The site on this DUF2218 domain-containing protein, from Actinomycetes, poses a problem of mixed chemistry. Helices and an adjoining strand and loop present aliphatic side chains among arginines, histidines and hydroxyl groups, so an antibody Fv must cover nonpolar surface without stranding polar atoms. All structures and outcomes here come from computational prediction, and none has been measured experimentally.

Target: MTNTATATVATTAAPRYAKQLASHLGRRSEIKEIGEDIAIVLTVGECRLHSTPEALELTATADTEEDLKTVTRVVGSHLERFGQRNELAVDWNY

Starting Fv: VH: QVQLQQSGDDLVKPGASVKLSCKASGYTFDDDLFDWIKQRPGQGLEWIGRIIPGFGWIYYNEIFKGKATLTVDISSSTAYIQLSSLSSEDSAVYFCARGNILNPRMEYWGQGTSVTVSS VL: DIQMTQSPASLSASVGETVTITCRTSGDVRGYVAWYQQKQGKSPQLLVYNANKLADGVPSRFSGSGSVTQYTLKISSLQPEDFGNYYCQHYRPLPPTFGGGTKVEIK

Computed backbone of the complex, before any changes:
Amino acid sequence: MTNTATATVATTAAPRYAKQLASHLGRRSEIKEIGEDIAIVLTVGECRLHSTPEALELTATADTEEDLKTVTRVVGSHLERFGQRNELAVDWNY
Amino acid sequence: QVQLQQSGDDLVKPGASVKLSCKASGYTFDDDLFDWIKQRPGQGLEWIGRIIPGFGWIYYNEIFKGKATLTVDISSSTAYIQLSSLSSEDSAVYFCARGNILNPRMEYWGQGTSVTVSS
Amino acid sequence: DIQMTQSPASLSASVGETVTITCRTSGDVRGYVAWYQQKQGKSPQLLVYNANKLADGVPSRFSGSGSVTQYTLKISSLQPEDFGNYYCQHYRPLPPTFGGGTKVEIK
């Protein structure tokens, strides 16, 4: 059973933020490159990062709603910290 | 290098409470967690609960609800466990362990605190 | 909750022998299994995580394997410092649970 949440983060620096997320979370996690996408494989779930010229698109998945909450809160808070100077906000659709 | 320094051993009377501490060296990362584990003499390991300071999340093993209370002081990077209404079954070594919320294996362990409940 | 059934409960072996310890899980834990070593009077230490990854500083004579509901820890060419207790543990989903332990003794 898979639970999914998505977010679209408006930015012209999507590849840089995707690399920052992958570098930070990849210290303890498996990183997969799927074409131009990056998938961060976590114990509690997975987050797929897709860069466009205008946005970083996030897709989080997990086996339970509790684990999905963990993935989205942690990925979102790190991305918001990385993009603090540009007032990045991550709003998840569940 | 991560080190977890636990408080000293305690001898306590039945019915009392005790509060044990676990200080992490340096500051806790946002996604770090503390686990507490009980080991009675000659017995295996039993998970008590988990606290995640960065998000304020606390999880308990159901059998320890009402017995254990987990708290944290973020400014000192110190986790606490309070054990209430102590009985002889609470006599054990209590370990803290540190892991990461996204990959929650117990990577670093404290030295353990021995609690002895005298009858 | 997922139960971890660890076997054997104890074993005796000589230095230089190879031993294997097994854990079975009551549900699929997707390889999120750790192994810990605990020497008498000491705290546990992580040996293996994610079923088959060695923790930093762990000798290569330790190896883990397994998938789904069956996991093993292998200790090749046993050394004197390897005698002690070993525990498996899953850490997904909550609550994490431990196996009952395996005491490895010198023969």

Numbering is sequential along each chain. Antibody residues are marked heavy or light, and their contact partners belong to the target. Initially, heavy CDR-H3 lies across target Arg28, Thr43 and Val74, CDR-H2 rests on the helix bearing Arg73, and the light chain approaches Thr43 and Asp63. Each mutant is compared with the parent sequence, the best design up to that point.

## Mutant 1: heavy Asn103Thr

Heavy Asn103Thr is predicted to be damaging. In the parent, this CDR-H3 asparagine hydrogen-bonds to target Ser29 and Thr43 and to the backbones of Arg28 and Thr43. The mutant has no reliable pose, but the shorter, branched threonine probably cannot span the same partners. The edit is dropped.

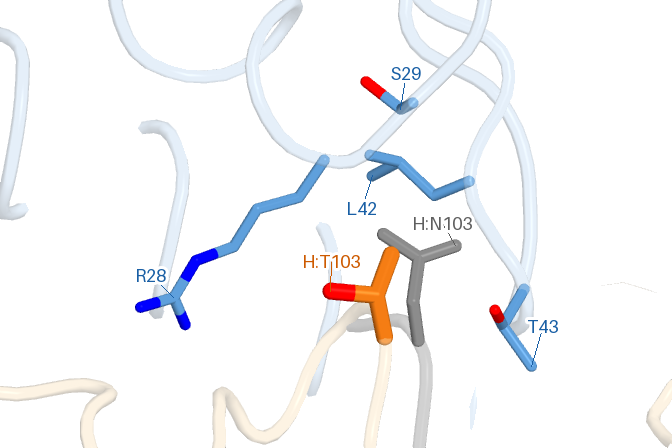
Heavy Asn103Thr, with the old side chain in gray, the new one in orange, and target Arg28, Ser29, Leu42 and Thr43 in blue. Each close-up shows one of several predicted models, with close polar atoms joined by dashes; the text counts only contacts that most of the models share.

## Mutant 2: heavy Asn103Gly with light Val33Leu

Predicted affinity falls with heavy Asn103Gly/light Val33Leu. Glycine removes the hydrogen-bonding amide and may loosen CDR-H3, while light Val33, in CDR-L1, has no persistent target contact to lose. The heavy edit is the likelier cause, although the pose is uncertain and neither edit is tested alone. Neither is kept.

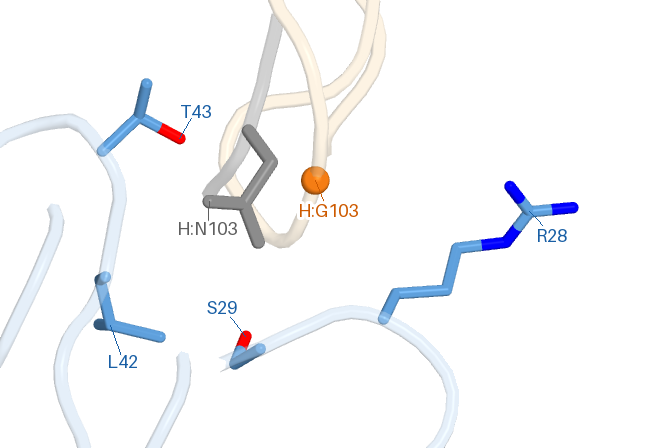
Heavy Asn103Gly beside target Arg28, Ser29, Leu42 and Thr43.

## Mutant 3: heavy Phe55Ser

The heavy Phe55Ser mutant is predicted to bind far worse. The parent's CDR-H2 ring lies against target Arg73 and Val74, and the mutant cannot be placed with confidence. Serine is presumably too small and polar to cover the valine and the arginine's aliphatic stem, so phenylalanine stays.

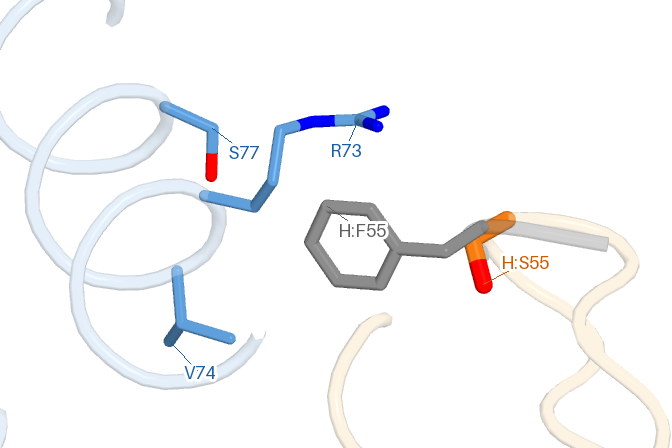
Heavy Phe55Ser laid onto the parent's pose, with target Arg73, Val74 and Ser77.

## Mutant 4: light Arg30Lys

Light Arg30Lys is predicted to be tolerated, with essentially no change. Both side chains form a salt bridge from CDR-L1 to target Asp63, suggesting that either long cation serves here. With nothing gained, the parent sequence stands.

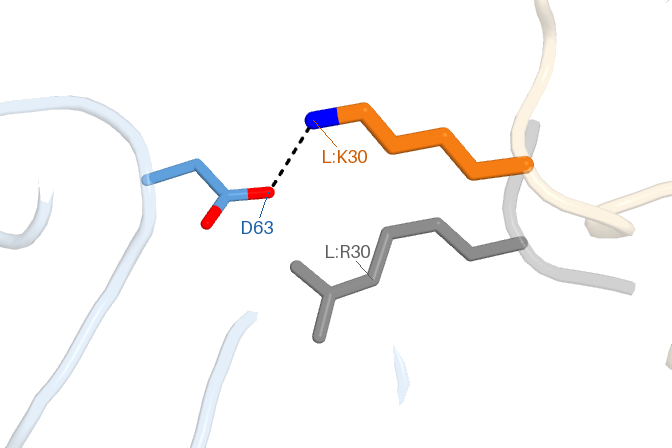
Light Arg30Lys with target Asp63.

## Mutant 5: heavy Phe55Tyr

With heavy Phe55Tyr, the modelled interface deteriorates, though less than with serine. Tyrosine preserves the ring that meets target Arg73 and Val74, but its hydroxyl may lack room or a partner. No dependable pose is available to check this, and the edit is discarded.

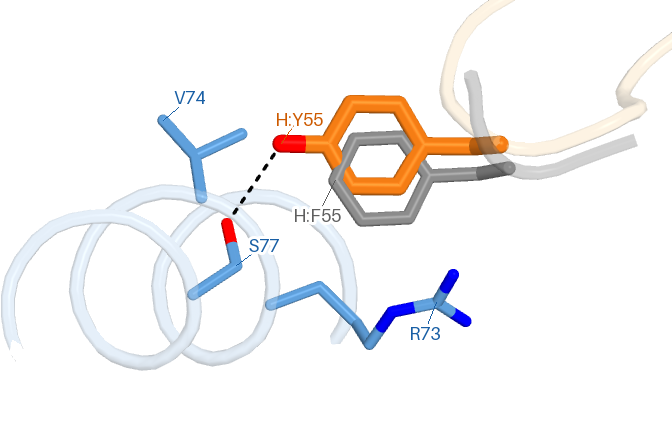
Heavy Phe55Tyr near target Arg73, Val74 and Ser77.

## Mutant 6: heavy Leu102Tyr with light Tyr91Ser/Arg92Met

Predicted affinity falls steeply with heavy Leu102Tyr/light Tyr91Ser/Arg92Met. In the parent, heavy Leu102 of CDR-H3 nestles against target Leu42, Thr70 and Val74 and shares a backbone hydrogen bond with Thr43. In CDR-L3, light Tyr91 touches Thr43, while light Arg92 hydrogen-bonds to its backbone and pairs with Asp63 and Asp67. Crowding, lost packing and lost charge could each contribute, and the unresolved pose cannot separate them. All are rejected.

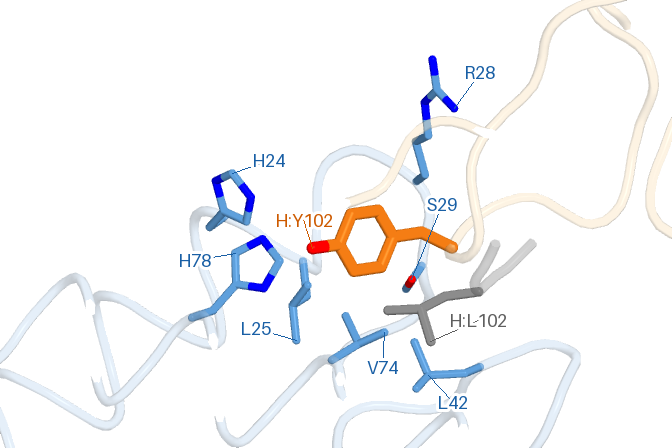
Heavy Leu102Tyr laid onto the parent's pose, among target His24, Leu25, Arg28, Ser29, Leu42, Val74 and His78.

## Mutant 7: light Tyr91Ala

Light Tyr91Ala is predicted to be damaging and is not retained. Although the mutant's pose is uncertain, a methyl group is unlikely to replace the ring's contact with target Thr43. The tyrosine may also brace the neighbouring loops.

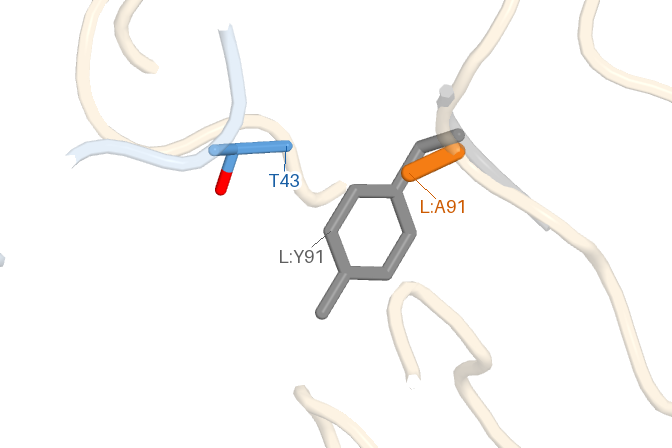
Light Tyr91Ala laid onto the parent's pose, with target Thr43.

## Mutant 8: heavy Leu102Phe

The modelled interface deteriorates severely with heavy Leu102Phe alone. The side chain remains hydrophobic, yet no convincing pose emerges. The space by target Leu42, Thr70 and Val74 seems unable to take a rigid ring, which would also fit the tyrosine in mutant 6. The parent is unchanged.

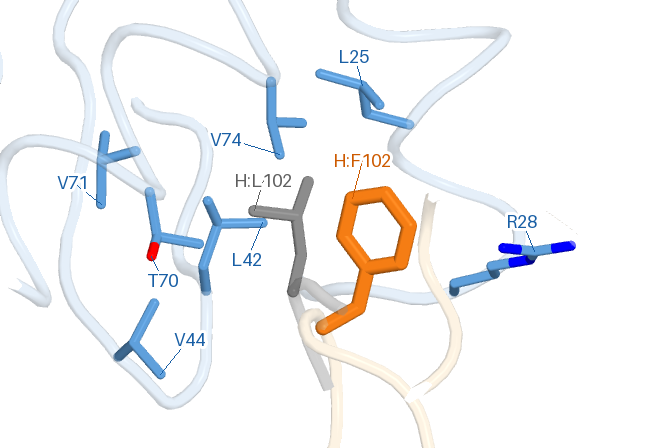
Heavy Leu102Phe among target Leu25, Arg28, Leu42, Val44, Thr70, Val71 and Val74.

## Mutant 9: heavy Tyr59Arg/Asn100Ile/Glu107Leu

Heavy Tyr59Arg/Asn100Ile/Glu107Leu is predicted to be strongly damaging. In the parent, heavy Tyr59 of CDR-H2 hydrogen-bonds to target Glu66, while in CDR-H3 heavy Asn100 lies against Arg28 and heavy Glu107 forms a salt bridge with it. Surrounding that arginine with hydrocarbon is plausibly costly, but the mutant has no trustworthy pose and no edit is isolated. None is carried forward.

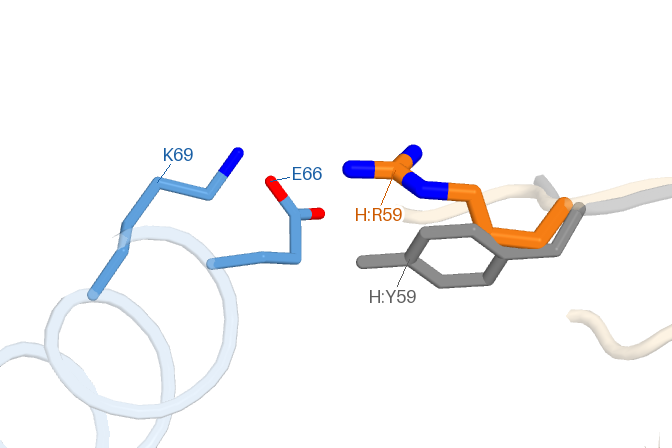
Heavy Tyr59Arg laid onto the parent's pose, with target Glu66 and Lys69.

## Mutant 10: light Pro93Leu

Predicted affinity rises with light Pro93Leu. Neither side chain at this CDR-L3 position maintains contact with the target. Instead, heavy Leu102 gains packing against target Leu25 and Arg28, while heavy Asn103 loses its hydrogen bonds to Ser29 and to the Arg28 and Thr43 backbones. Removing proline may let the loops settle differently, though the contacts do not establish why this helps. The mutant becomes the parent sequence.

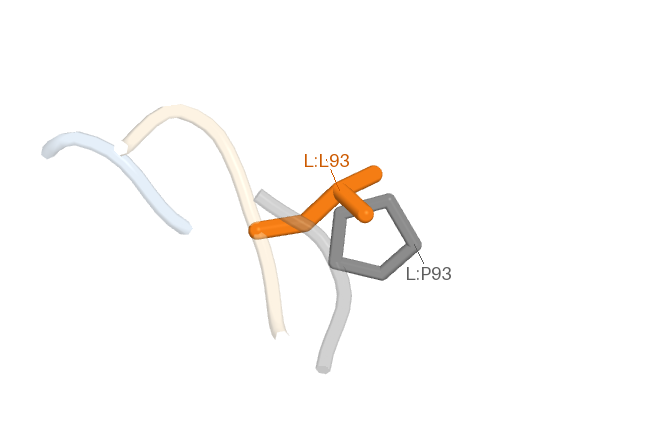
Light Pro93Leu, with no target residue close enough to be drawn.

## Mutant 11: heavy Phe55Leu/Leu102Gln

Heavy Phe55Leu/Leu102Gln is predicted to be advantageous. Heavy Leu55 keeps target Arg73 but gives up the ring's contacts with Val74 and Ser77. Heavy Gln102 also loses Val74, but retains Leu25, Arg28, Leu42 and the backbone bond to Thr43, and adds hydrogen bonds to Ser29, Thr43 and the Leu25 backbone. A slender, amide-tipped chain appears to suit this partly polar recess. In CDR-H1, heavy Phe29 gains target Arg27 and Arg28, and heavy Asp30 bonds to His24. Both edits enter the parent sequence, their separate effects unresolved by this comparison.

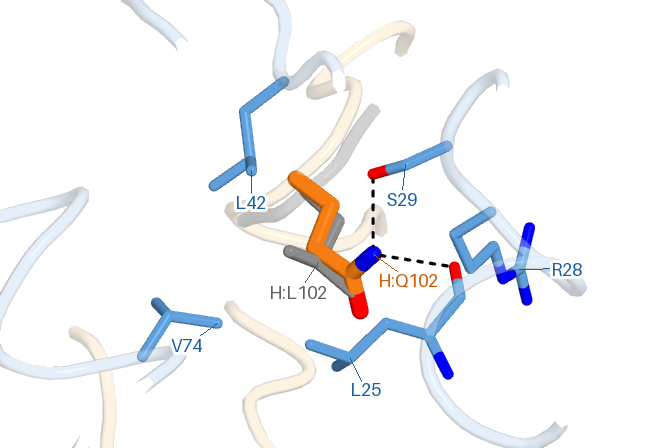
Heavy Leu102Gln among target Leu25, Arg28, Ser29, Leu42 and Val74.

## Mutant 12: heavy Phe29Lys/Asn100Tyr with light Arg30Lys

The heavy Phe29Lys/Asn100Tyr/light Arg30Lys mutant is predicted to bind worse. Heavy Phe29 lies against target His24, Arg27 and Arg28, whereas lysine finds no lasting partner, perhaps repelled by the arginines. Heavy Asp30 loses its bonds to His24 and His78, and heavy Gln102 its bond to the Leu25 backbone. Heavy Tyr100 adds a hydrogen bond to Arg28, and light Lys30 still pairs with Asp63. Losing the heavy Phe29 ring is thus the likeliest cause, though unproven, and the set is discarded.

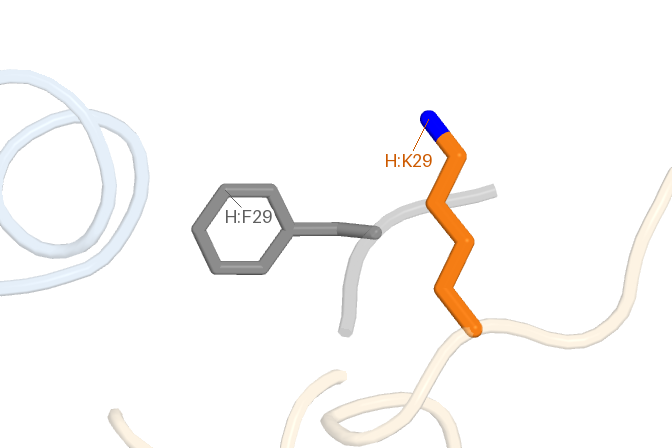
Heavy Phe29Lys, with the parent laid onto the mutant's pose and no target residue close enough to be drawn.

## Mutant 13: heavy Leu55Phe

The modelled interface improves with the reversion heavy Leu55Phe. The ring reaches target Val74 as well as Arg73, and heavy Asp31 gains a hydrogen bond and packing with His78, although the CDR-H1 contacts acquired in mutant 11 lapse. This new parent sequence differs from mutant 10 only by heavy Leu102Gln, which identifies glutamine as the source of the predicted gain in mutant 11.

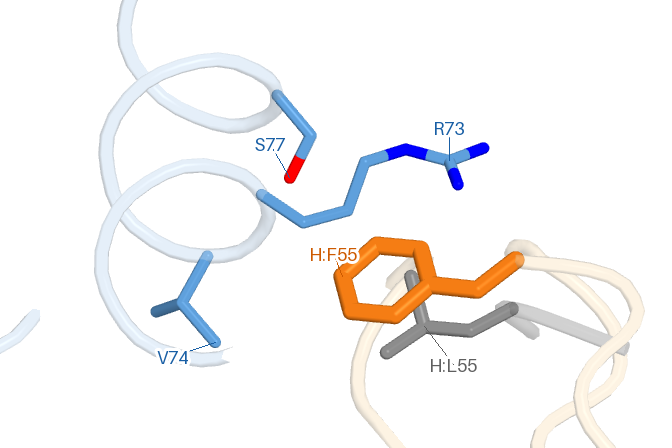
Heavy Leu55Phe against target Arg73, Val74 and Ser77.

## Mutant 14: heavy Gln102Leu/Asn103Thr

Predicted affinity falls sharply with heavy Gln102Leu/Asn103Thr. Leucine keeps target Leu42, Val74 and the bonds to Thr43, but loses glutamine's hydrogen bond to Ser29 and its packing with Leu25 and Arg28. Heavy Thr103 trades asparagine's bond to Thr43 for one to Arg28. Earlier comparisons favor the amide at each position, so both edits probably contribute, and neither is kept.

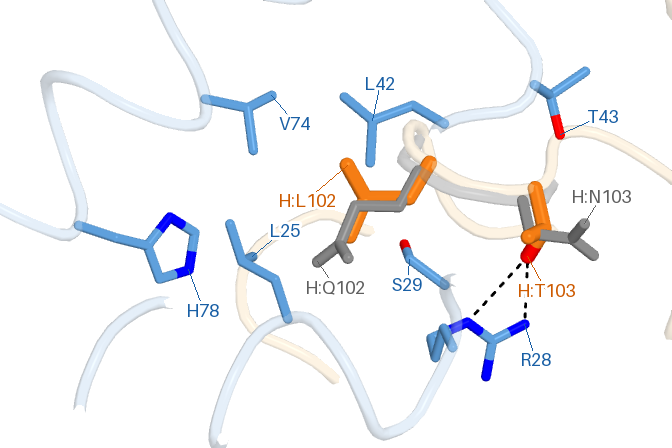
Heavy Gln102Leu/Asn103Thr with target Leu25, Arg28, Ser29, Leu42, Thr43, Val74 and His78.

## Mutant 15: heavy Phe29Trp with light Arg92Thr/Leu94Thr

Heavy Phe29Trp/light Arg92Thr/Leu94Thr is predicted to bind better. Heavy Phe29 meets target His24 and His78, and the larger indole extends this to Arg81 and Phe82, while the heavy Thr28 backbone gains a bond to Arg81. Light Arg92 only grazes the target in this parent, threonine merely brushes Val44, and light position 94 has no steady contact either way. Light Arg30 exchanges its Asp63 salt bridge for a bond to the Thr43 backbone. Tryptophan's broader packing is a plausible explanation, but no edit is isolated. All are retained.

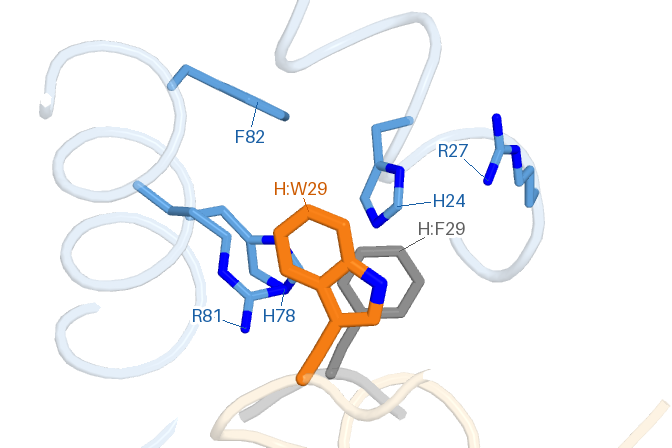
Heavy Phe29Trp with target His24, Arg27, His78, Arg81 and Phe82.

## What the predictions favor

Mutant 15 is the best design overall, with a confidently modelled interface and far better predicted binding than the start. It carries heavy Phe29Trp/Leu102Gln and light Arg92Thr/Pro93Leu/Leu94Thr.

Final Fv: VH: QVQLQQSGDDLVKPGASVKLSCKASGYTWDDDLFDWIKQRPGQGLEWIGRIIPGFGWIYYNEIFKGKATLTVDISSSTAYIQLSSLSSEDSAVYFCARGNIQNPRMEYWGQGTSVTVSS VL: DIQMTQSPASLSASVGETVTITCRTSGDVRGYVAWYQQKQGKSPQLLVYNANKLADGVPSRFSGSGSVTQYTLKISSLQPEDFGNYYCQHYTLTPPTFGGGTKVEIK

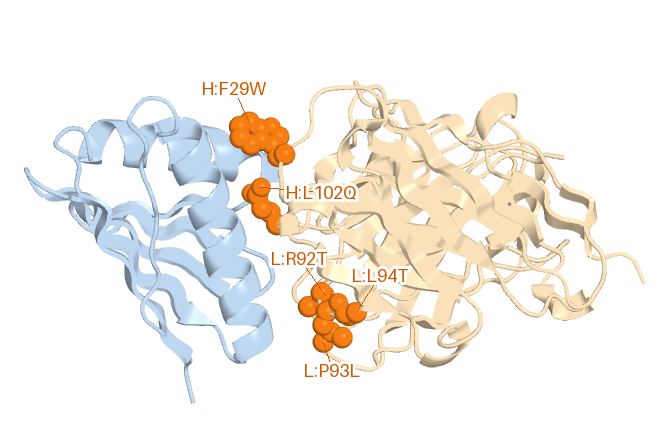
The final complex, with the target in pale blue, the Fv in pale orange and side chains that differ from the start as orange spheres.

The predictions favor an interface carried mainly by the heavy chain. Heavy position 102 does best with glutamine, which packs by target Arg28, Leu42 and Val74 while bonding to Ser29 and the Thr43 backbone, and heavy 103 with asparagine. Heavy 55 prefers phenylalanine over Arg73 and Val74, and heavy 29 appears to want a large aromatic against His24, His78, Arg81 and Phe82. Heavy Trp57 along the Arg73 helix and heavy Glu107 opposite Arg28 persist, although neither is tested alone.

In the light chain, the predictions favor tyrosine over alanine at 91 and leucine over proline at 93, while the salt bridges to target Asp63 appear dispensable. They argue against a ring at heavy 102, threonine at heavy 103, and serine, tyrosine or leucine at heavy 55. Less certainly, they discourage glycine at heavy 103, lysine at heavy 29, and replacing the polar groups around target Arg28 with hydrocarbon.